Biochemist: This site asks a binder to do two things at once. One part is a greasy helical patch that wants snug, water-excluding contact. Around it lie arginines, acids and a strand whose backbone can still form hydrogen bonds, and polar groups buried there without partners are costly. The target is the acetoacetate metabolism regulator of Escherichia coli, a two-component response regulator, and the binder is a nanobody. Both are numbered sequentially along the chains given here.

Target: MTAINRILIVDDEDNVRRMLSTAFALQGFETNCANNGRTALHLFADIHPDVVLMDIRMPRWTASRH

Starting nanobody: QVQLQESGGGLVQAGGSLRLSCTYSGQTSSIDLVGWFRQAPGKERETVATIYTGSGSTQYADAVKGRFTISRDNAKDTVYLEMNSLKPEDTAVYYCASVIRSSSGYARRNWGQGTQVTVSS

Modelled complex:
Amino acid sequence: MTAINRILIVDDEDNVRRMLSTAFALQGFETNCANNGRTALHLFADIHPDVVLMDIRMPRWTASRH
Amino acid sequence: QVQLQESGGGLVQAGGSLRLSCTYSGQTSSIDLVGWFRQAPGKERETVATIYTGSGSTQYADAVKGRFTISRDNAKDTVYLEMNSLKPEDTAVYYCASVIRSSSGYARRNWGQGTQVTVSS
């Protein structure tokens, strides 16, 4: 199994970004966040993440869920 | 830099109760979440309960729901795990962990030393 240690989370919603990064960090990953693509490109070049998670909460999460 | 100190472990009979404490010090404003984990001999470390320092939202492992309660005392920089109706299978080393976030959004997990809980039948 390839070791995954660093995750870059890209999402424009602060709550989603914070929730995901905290959940992954709790499991032992190092996480960095960006709220837009331009910042994400800078971070990608600087930190060399093993995984990038991008905008995965779009439209599946609405105010009426829960 | 955040340091975590667990306390409150010990030996208790099945059906009994214990309260664990996790006191944190250092750059405590950077803590997003504090959680309890446990590890029994020969098993993987598993999440028991977590609490978000901002919202106070909590989550529990299925095995402990209804028996354990995580809570926070902001004035004392302490998170508690109240364990009731203890069972022999709850026997483990219990670890406190925190998620620390920088101003730039970088986050990582930090561990305490662990405290032993032993539940006898």
């Amino acid at each position: 199994m390839t070791a995954i240690n660093r995750i870059l989370i890209v999402d424009d919603e602060d709550n989603v970004r914070r929730m995901l990064s905290t959940a992954f960090a709790l499991q032992g990953f190092e996480t960095n966040c960006a709220n837009n693509g331009r910042t994400a490109l800078h971070l990608f070049a600087d930190i060399h993440p093993d995984v990038v998670l991008m905008d995965i909460r779009m439209p599946r999460w609405t105010a009426s869920r829960h | 830099q955040v340091q975590l100190q667990e306390s409150g472990g010990g030996l208790v009979q099945a059906g009994g109760s214990l309260r664990l404490s996790c006191t944190y010090s250092g750059q405590t404003s950077s803590i997003d979440l504090v959680g309890w984990f446990r590890q029994a001999p020969g098993k993987e470390r598993e999440t028991v309960a977590t609490i978000y320092t901002g919202s106070g939202s909590t989550q529990y492992a299925d095995a402990v729901k209804g028996r354990f309660t995580i809570s926070r005392d902001n004035a004392k920089d302490t998170v508690y795990l109240e364990m009731n109706s203890l069972k022999p299978e709850d026997t483990a080393v219990y670890y406190c962990a925190s998620v620390i976030r920088s101003s730039s959004g970088y986050a990582r997990r930090n561990w305490g030393q662990g405290t032993q809980v032993t539940v006898s039948s």

Biochemist: How does the starting design meet that surface, and how firm is the evidence?

Structural biologist: Every structure and every verdict here is computed; nothing has been measured. In the model, the binder's Asp32 forms a salt bridge with target Arg18, while Val99 and Phe37 pack on target Leu26. The CDR3 loop does most of the remaining work, running along target Glu30 and Thr31. This design is the first reference.

Biochemist: Start with CDR3. Could arginine 109 to leucine cost the binder some of its grip on the target?

Structural biologist: Yes, the predicted grip loosens, so the reference stays. The Arg109 side chain hydrogen-bonds to the backbone of target Leu26 and packs on that residue. Leucine cannot make that hydrogen bond, though whether this is the cause is open. The model offers no trustworthy placement for the variant, so its new contacts cannot be read.

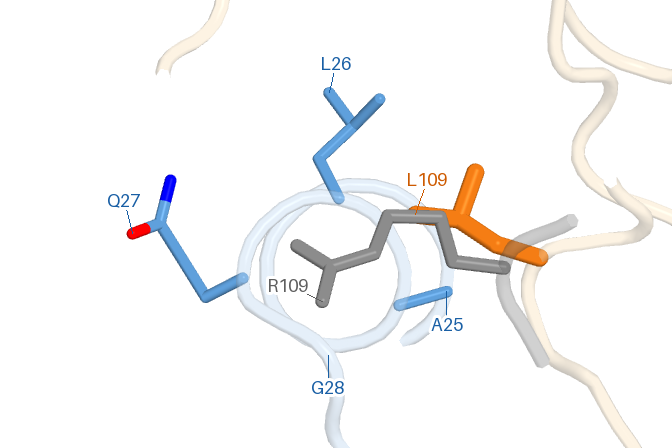
Arginine 109 to leucine, with the old side chain in gray, the new one in orange and target residues Ala25, Leu26, Gln27 and Gly28 in blue. In every panel, a dashed line is a polar contact in that particular model; a bond that most other predictions lack is treated as absent in the text.

Biochemist: In a hypothetical where the reference acquires glycine 105 to alanine, also in CDR3, which direction would binding move?

Structural biologist: Downward, most likely, and the substitution is not kept. Gly105 sits beside target Thr31, Asn32 and Cys33 but makes only slight contact. The variant's pose is not reliable, and the old contacts don't explain why one added methyl group should hurt.

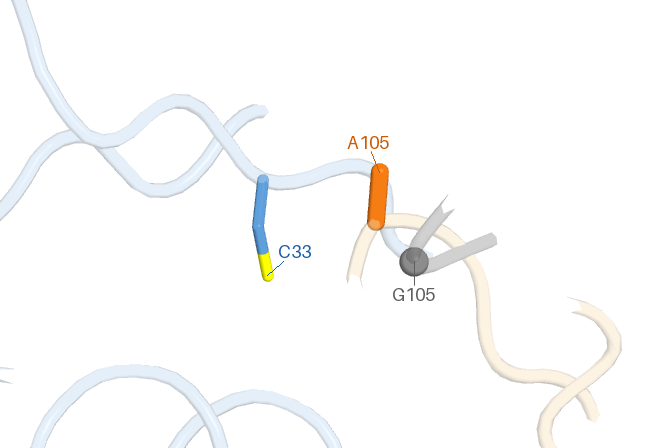
Glycine 105 to alanine, shown beside target Cys33.

Biochemist: Before I put arginine 109 to alanine on the order sheet, tell me: does it hurt binding to the target?

Structural biologist: No, it is predicted to help, and this variant becomes the new reference. Ala109 gives up the hydrogen bond to Leu26 but packs on target Ala25 and Leu26. Nearby, Tyr52 now packs on target Arg18 and Trp111 on Leu26, while Asp32 loses a hydrogen bond to Thr22 and Leu33 loses its packing on Thr22 and Leu26. Leucine lacks that hydrogen bond too, so its loss alone cannot be what counted against leucine. Small size is the likelier advantage here, by inference.

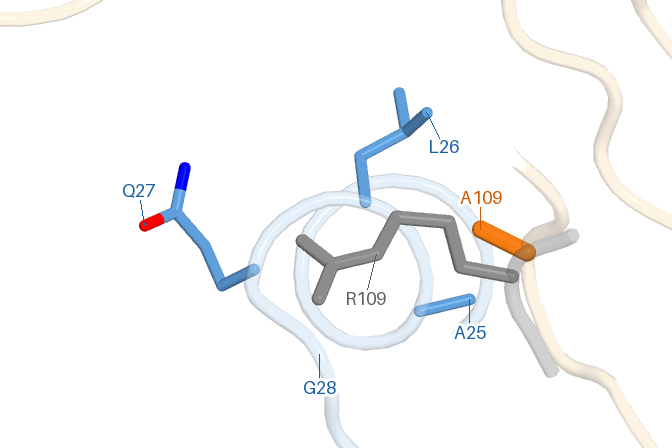
Arginine 109 to alanine, with target residues Ala25, Leu26, Gln27 and Gly28.

Biochemist: What does the pair alanine 97 to leucine and arginine 108 to tryptophan do to the strength of the complex?

Structural biologist: It weakens it greatly, by prediction, and the reference is unchanged. Ala97 only grazes target Leu26, whereas Arg108 packs on target Glu30. Tryptophan removes a positive charge from beside that acid, which may contribute. The variant has no dependable pose, and the two substitutions cannot be judged separately.

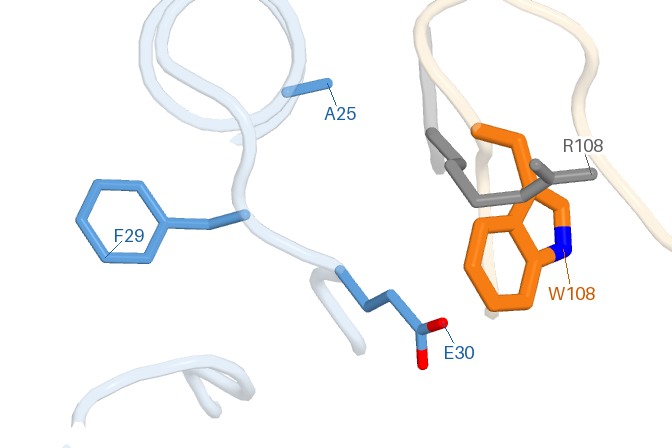
Arginine 108 to tryptophan, laid onto the earlier design's pose, with target residues Ala25, Phe29 and Glu30.

Biochemist: What's the binding verdict on serine 104 to aspartate?

Structural biologist: Indifferent: no real change is predicted, and the reference keeps its serine. Both side chains lie near target Cys33 with very little contact. The new negative charge finds no partner in the model, which fits the flat result.

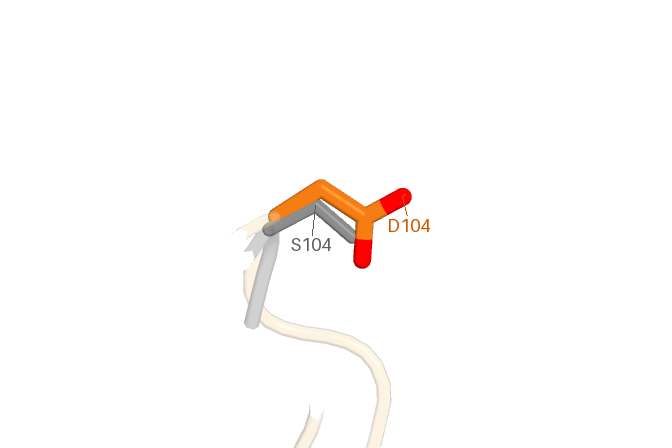
Serine 104 to aspartate, with no target residue close enough to be drawn.

Biochemist: Could arginine 101 to glutamine, made together with arginine 108 to tyrosine, cost the binder some of its grip?

Structural biologist: Yes, the predicted grip loosens badly, and the pair is dropped. Arg101 hydrogen-bonds through its side chain to the backbone of target Arg18, and also bonds to Ser21 and Thr22. It does so despite the like charge of Arg18 close by. Arg108 packs on Glu30. Both replacements remove a positive charge, a possible factor, but the variant's pose is unreliable and the pair doesn't show which change matters more.

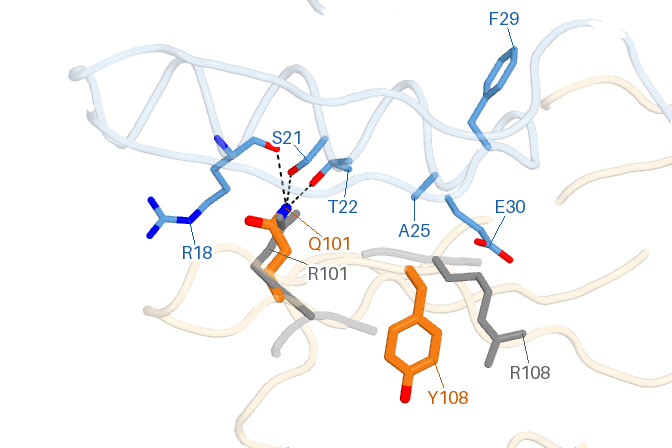
Arginine 101 to glutamine and arginine 108 to tyrosine, with target residues Arg18, Ser21, Thr22, Ala25, Phe29 and Glu30.

Biochemist: Suppose the reference acquires valine 99 to leucine, a greasy residue for a greasy residue. Which direction would binding move?

Structural biologist: Sharply downward, most likely, so valine stays. Val99 packs on target Leu26. Leucine is just as greasy but larger, so the likely inference is that this spot has little room to spare. No confident model of the variant exists to confirm that.

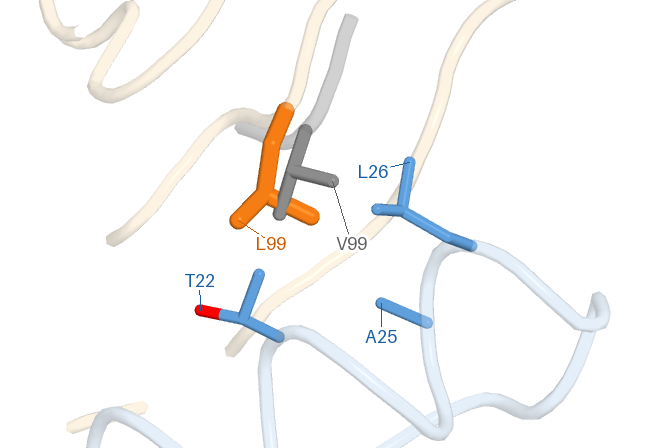
Valine 99 to leucine, with target residues Thr22, Ala25 and Leu26.

Biochemist: Before I put glycine 105 to aspartate on the order sheet, tell me: does it hurt binding?

Structural biologist: No, it's essentially neutral by prediction, and it is not carried forward. The contacts look richer: Asp105 forms a salt bridge with target Arg17, shares a backbone-to-backbone hydrogen bond with Cys33 and packs on it. Tyr106 also gains a hydrogen bond to Glu30 and packing on Asn32. Why this brings no predicted benefit, the contacts don't say.

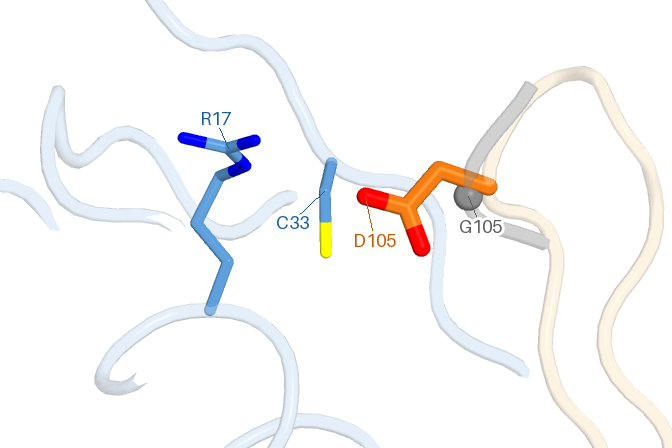
Glycine 105 to aspartate, with target residues Arg17 and Cys33.

Biochemist: What do arginine 101 to leucine and glycine 105 to leucine, made together, do to the strength of the complex?

Structural biologist: They weaken it greatly, by prediction, and the reference stands. Leucine at 101 cannot replace the hydrogen bonds Arg101 makes to the Arg18 backbone, Ser21 and Thr22, a plausible part of the loss. At 105, a greasy side chain replaces a glycine that hardly touches the strand. The pose is not reliable, and the pair leaves the blame unassigned.

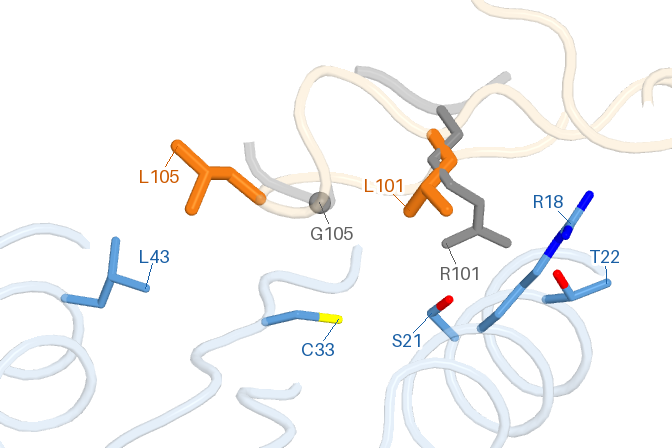
Arginine 101 to leucine and glycine 105 to leucine, with target residues Arg18, Ser21, Thr22, Cys33 and Leu43.

Biochemist: What's the binding verdict on tyrosine 106 to glutamate?

Structural biologist: Unfavorable: weaker binding is predicted, and tyrosine is retained. Tyr106 packs on target Glu30. Glu106 instead brings a second negative charge close to that acid, and repulsion is the likely reason for the loss. Its new packing on Asn32, and that of Ala107 on Ser21, evidently don't compensate.

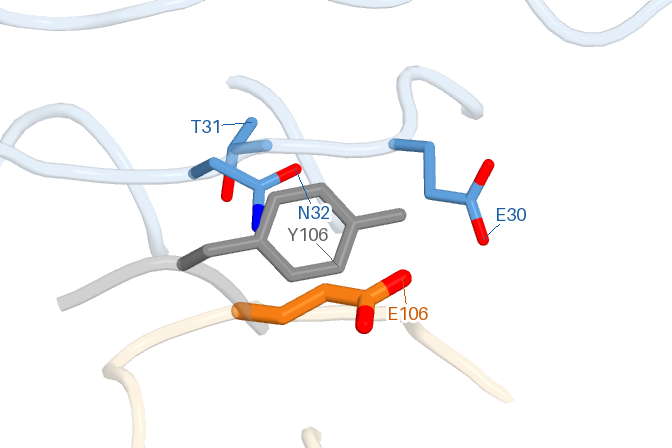
Tyrosine 106 to glutamate, with target residues Glu30, Thr31 and Asn32.

Biochemist: Could serine 102 to glycine cost the binder some of its grip?

Structural biologist: No, the predicted grip tightens, and this becomes the new reference. Neither residue has a lasting contact with the target, so any effect must be indirect. In the new model, Ser104 gains backbone hydrogen bonds to target Asn32 and Cys33 and packs on Leu43. Against that, Arg101 no longer packs on Arg18, and Ala107 loses a backbone hydrogen bond to Thr31. Perhaps the loop settles better without a side chain at 102, but that is only an inference.

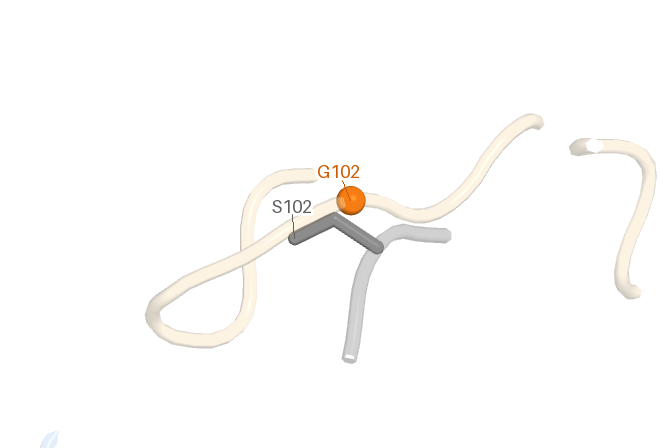
Serine 102 to glycine, with no target residue close enough to be drawn.

Biochemist: In a hypothetical where the reference acquires serine 104 to arginine and glycine 105 to glutamate together, which direction would binding move?

Structural biologist: Upward, most likely, and the double variant becomes the new reference. Arg104 keeps the backbone hydrogen bonds to Asn32 and Cys33 and the packing on Leu43, and adds a salt bridge with target Asp46. Glu105 forms a salt bridge with target Arg17 and packs on Cys33. Arg101 also regains its hydrogen bond to the Arg18 backbone. Each new charge faces its opposite, which probably helps, but the pair doesn't reveal how the gain is shared.

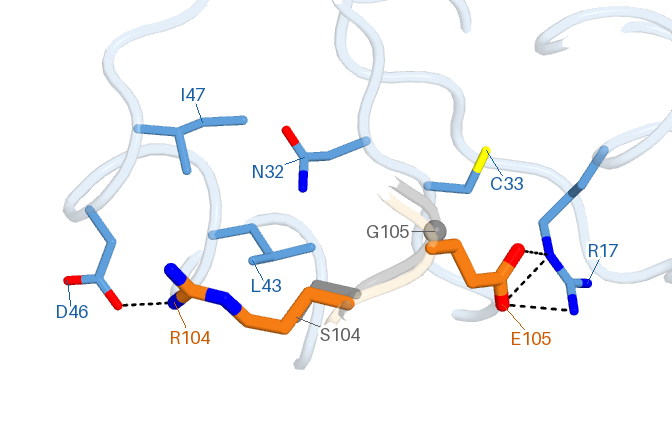
Serine 104 to arginine and glycine 105 to glutamate, with target residues Arg17, Asn32, Cys33, Leu43, Asp46 and Ile47.

Biochemist: Before I put tyrosine 52 to arginine, with arginine 108 to lysine, on the order sheet, tell me: does the pair hurt binding?

Structural biologist: Yes, binding is predicted to suffer severely, and neither substitution is kept. Tyr52, in CDR2, packs on target Arg18, so an arginine there risks setting like charges against each other. Lysine 108 keeps the positive charge near Glu30. It is tempting to blame position 52, but the pair cannot prove it, and the variant has no dependable pose.

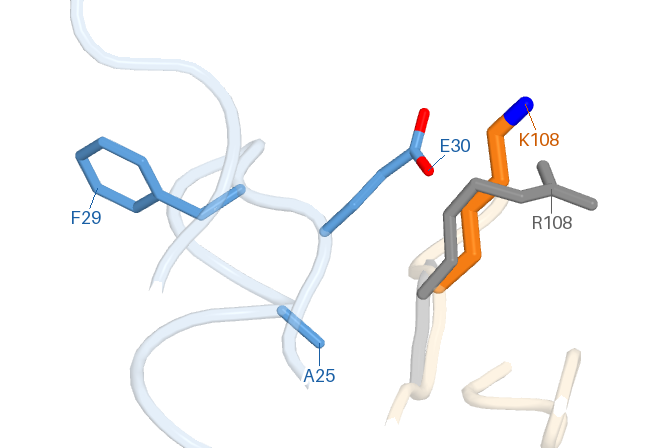
Arginine 108 to lysine, laid onto the earlier design's pose, with target residues Ala25, Phe29 and Glu30.

Biochemist: What do aspartate 32 to glutamate, in CDR1, and tyrosine 106 to asparagine do together to the strength of the complex?

Structural biologist: They weaken it greatly, by prediction, and the reference holds. Glu32 keeps the salt bridge with target Arg18. Asn106, though, loses the hydrogen bond to Glu30 and the packing on Glu30 and Asn32, leaving only slight contact with the strand. Tyr52 also stops packing on Arg18, and Arg104 loses its backbone hydrogen bond to Asn32. Val99 and Arg101 gain some packing, on Thr22 and Arg18. Losing the large aromatic ring is a reasonable suspect, though the pair doesn't isolate it.

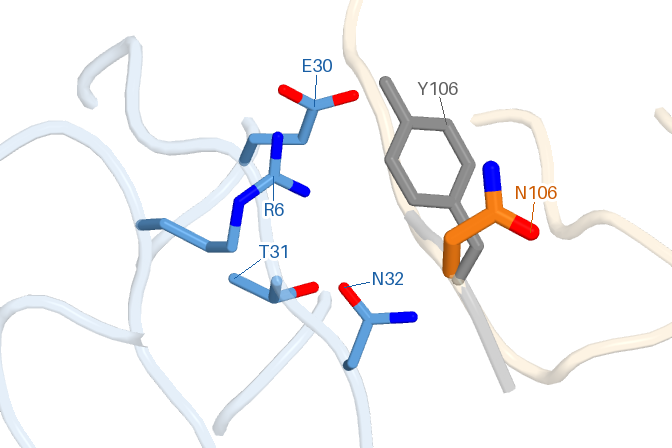
Tyrosine 106 to asparagine, with target residues Arg6, Glu30, Thr31 and Asn32.

Biochemist: What's the binding verdict on arginine 104 to methionine plus glutamate 105 to tryptophan?

Structural biologist: Unfavorable: weaker binding is predicted, so the charged pair remains. Met104 keeps the backbone hydrogen bonds and the packing on Leu43 but loses the salt bridge with Asp46. Trp105 packs broadly, on target Asp14, Arg17, Arg18 and Cys33, yet gives up the salt bridge with Arg17. Arg101 loses its hydrogen bond to the Arg18 backbone, while Ala107 gains packing on Ser21. The inference is that added greasy surface doesn't repay two lost charge pairings, with the two changes again inseparable.

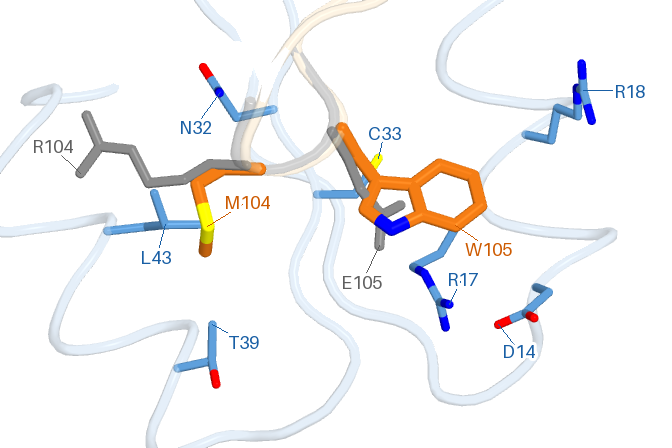
Arginine 104 to methionine and glutamate 105 to tryptophan, with target residues Asp14, Arg17, Arg18, Asn32, Cys33, Thr39 and Leu43.

Biochemist: Could serine 103 to threonine cost the binder some of its grip?

Structural biologist: No, the predicted grip stays as before, and the reference is unchanged. Serine and threonine alike only skim target Asn32, so the extra methyl group has little to act on.

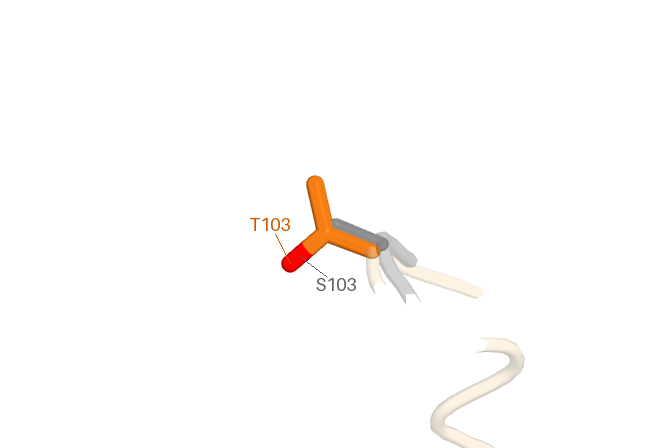
Serine 103 to threonine, with no target residue close enough to be drawn.

Biochemist: And if the reference acquires serine 103 to glycine instead, which direction would binding move?

Structural biologist: Probably nowhere; the prediction is flat, and serine stays. Glycine has the same slight contact with Asn32, so removing the side chain gives up little at the interface.

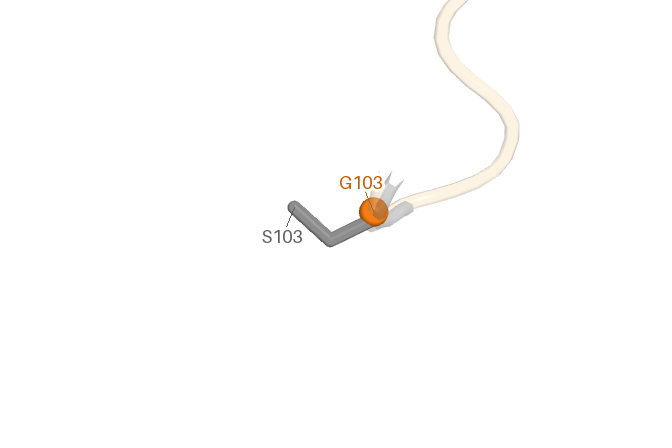
Serine 103 to glycine, with no target residue close enough to be drawn.

Biochemist: Which design stands at the end?

Structural biologist: The one carrying alanine 109, glycine 102, arginine 104 and glutamate 105. It is predicted to bind far better than the starting nanobody, and its modelled interface is confident.

Final nanobody: QVQLQESGGGLVQAGGSLRLSCTYSGQTSSIDLVGWFRQAPGKERETVATIYTGSGSTQYADAVKGRFTISRDNAKDTVYLEMNSLKPEDTAVYYCASVIRGSREYARANWGQGTQVTVSS

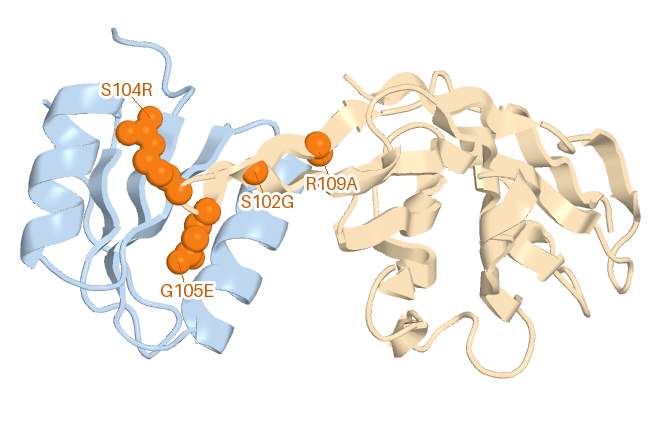
The whole final complex, with the target in pale blue, the binder in pale orange and the side chains that differ from the start as orange spheres.

Biochemist: So what does this target want from a binder?

Structural biologist: Against the greasy patch around target Ala25 and Leu26, the predictions favor compact side chains: valine rather than leucine at 99, and alanine rather than arginine or leucine at 109. Along the strand, they favor tyrosine at 106, beside Glu30. Glutamate there is predicted to be worse, and asparagine fared badly too, though only alongside a change at 32.

Biochemist: And the charges?

Structural biologist: They should face their opposites. Arginine 104 toward Asp46 and glutamate 105 toward Arg17 are favored as a pair, and swapping both for greasy residues is predicted to cost binding. A salt bridge is no guarantee, however: aspartate 105 reached Arg17 in an earlier reference without predicted benefit. Asp32 pairs with Arg18, and Arg101 hydrogen-bonds around that same residue. Keeping Arg101, Arg108 and Tyr52 is the cautious choice, since every trial that altered them looked much worse, but always in pairs.

Biochemist: Which positions matter less directly?

Structural biologist: Position 103 tolerates serine, threonine or glycine in the predictions. Glycine is favored at 102 despite touching nothing steadily, a reminder that loop residues can matter without contact. What to avoid is extra bulk against Leu26, a negative charge beside Glu30, and giving up matched charges for greasy surface.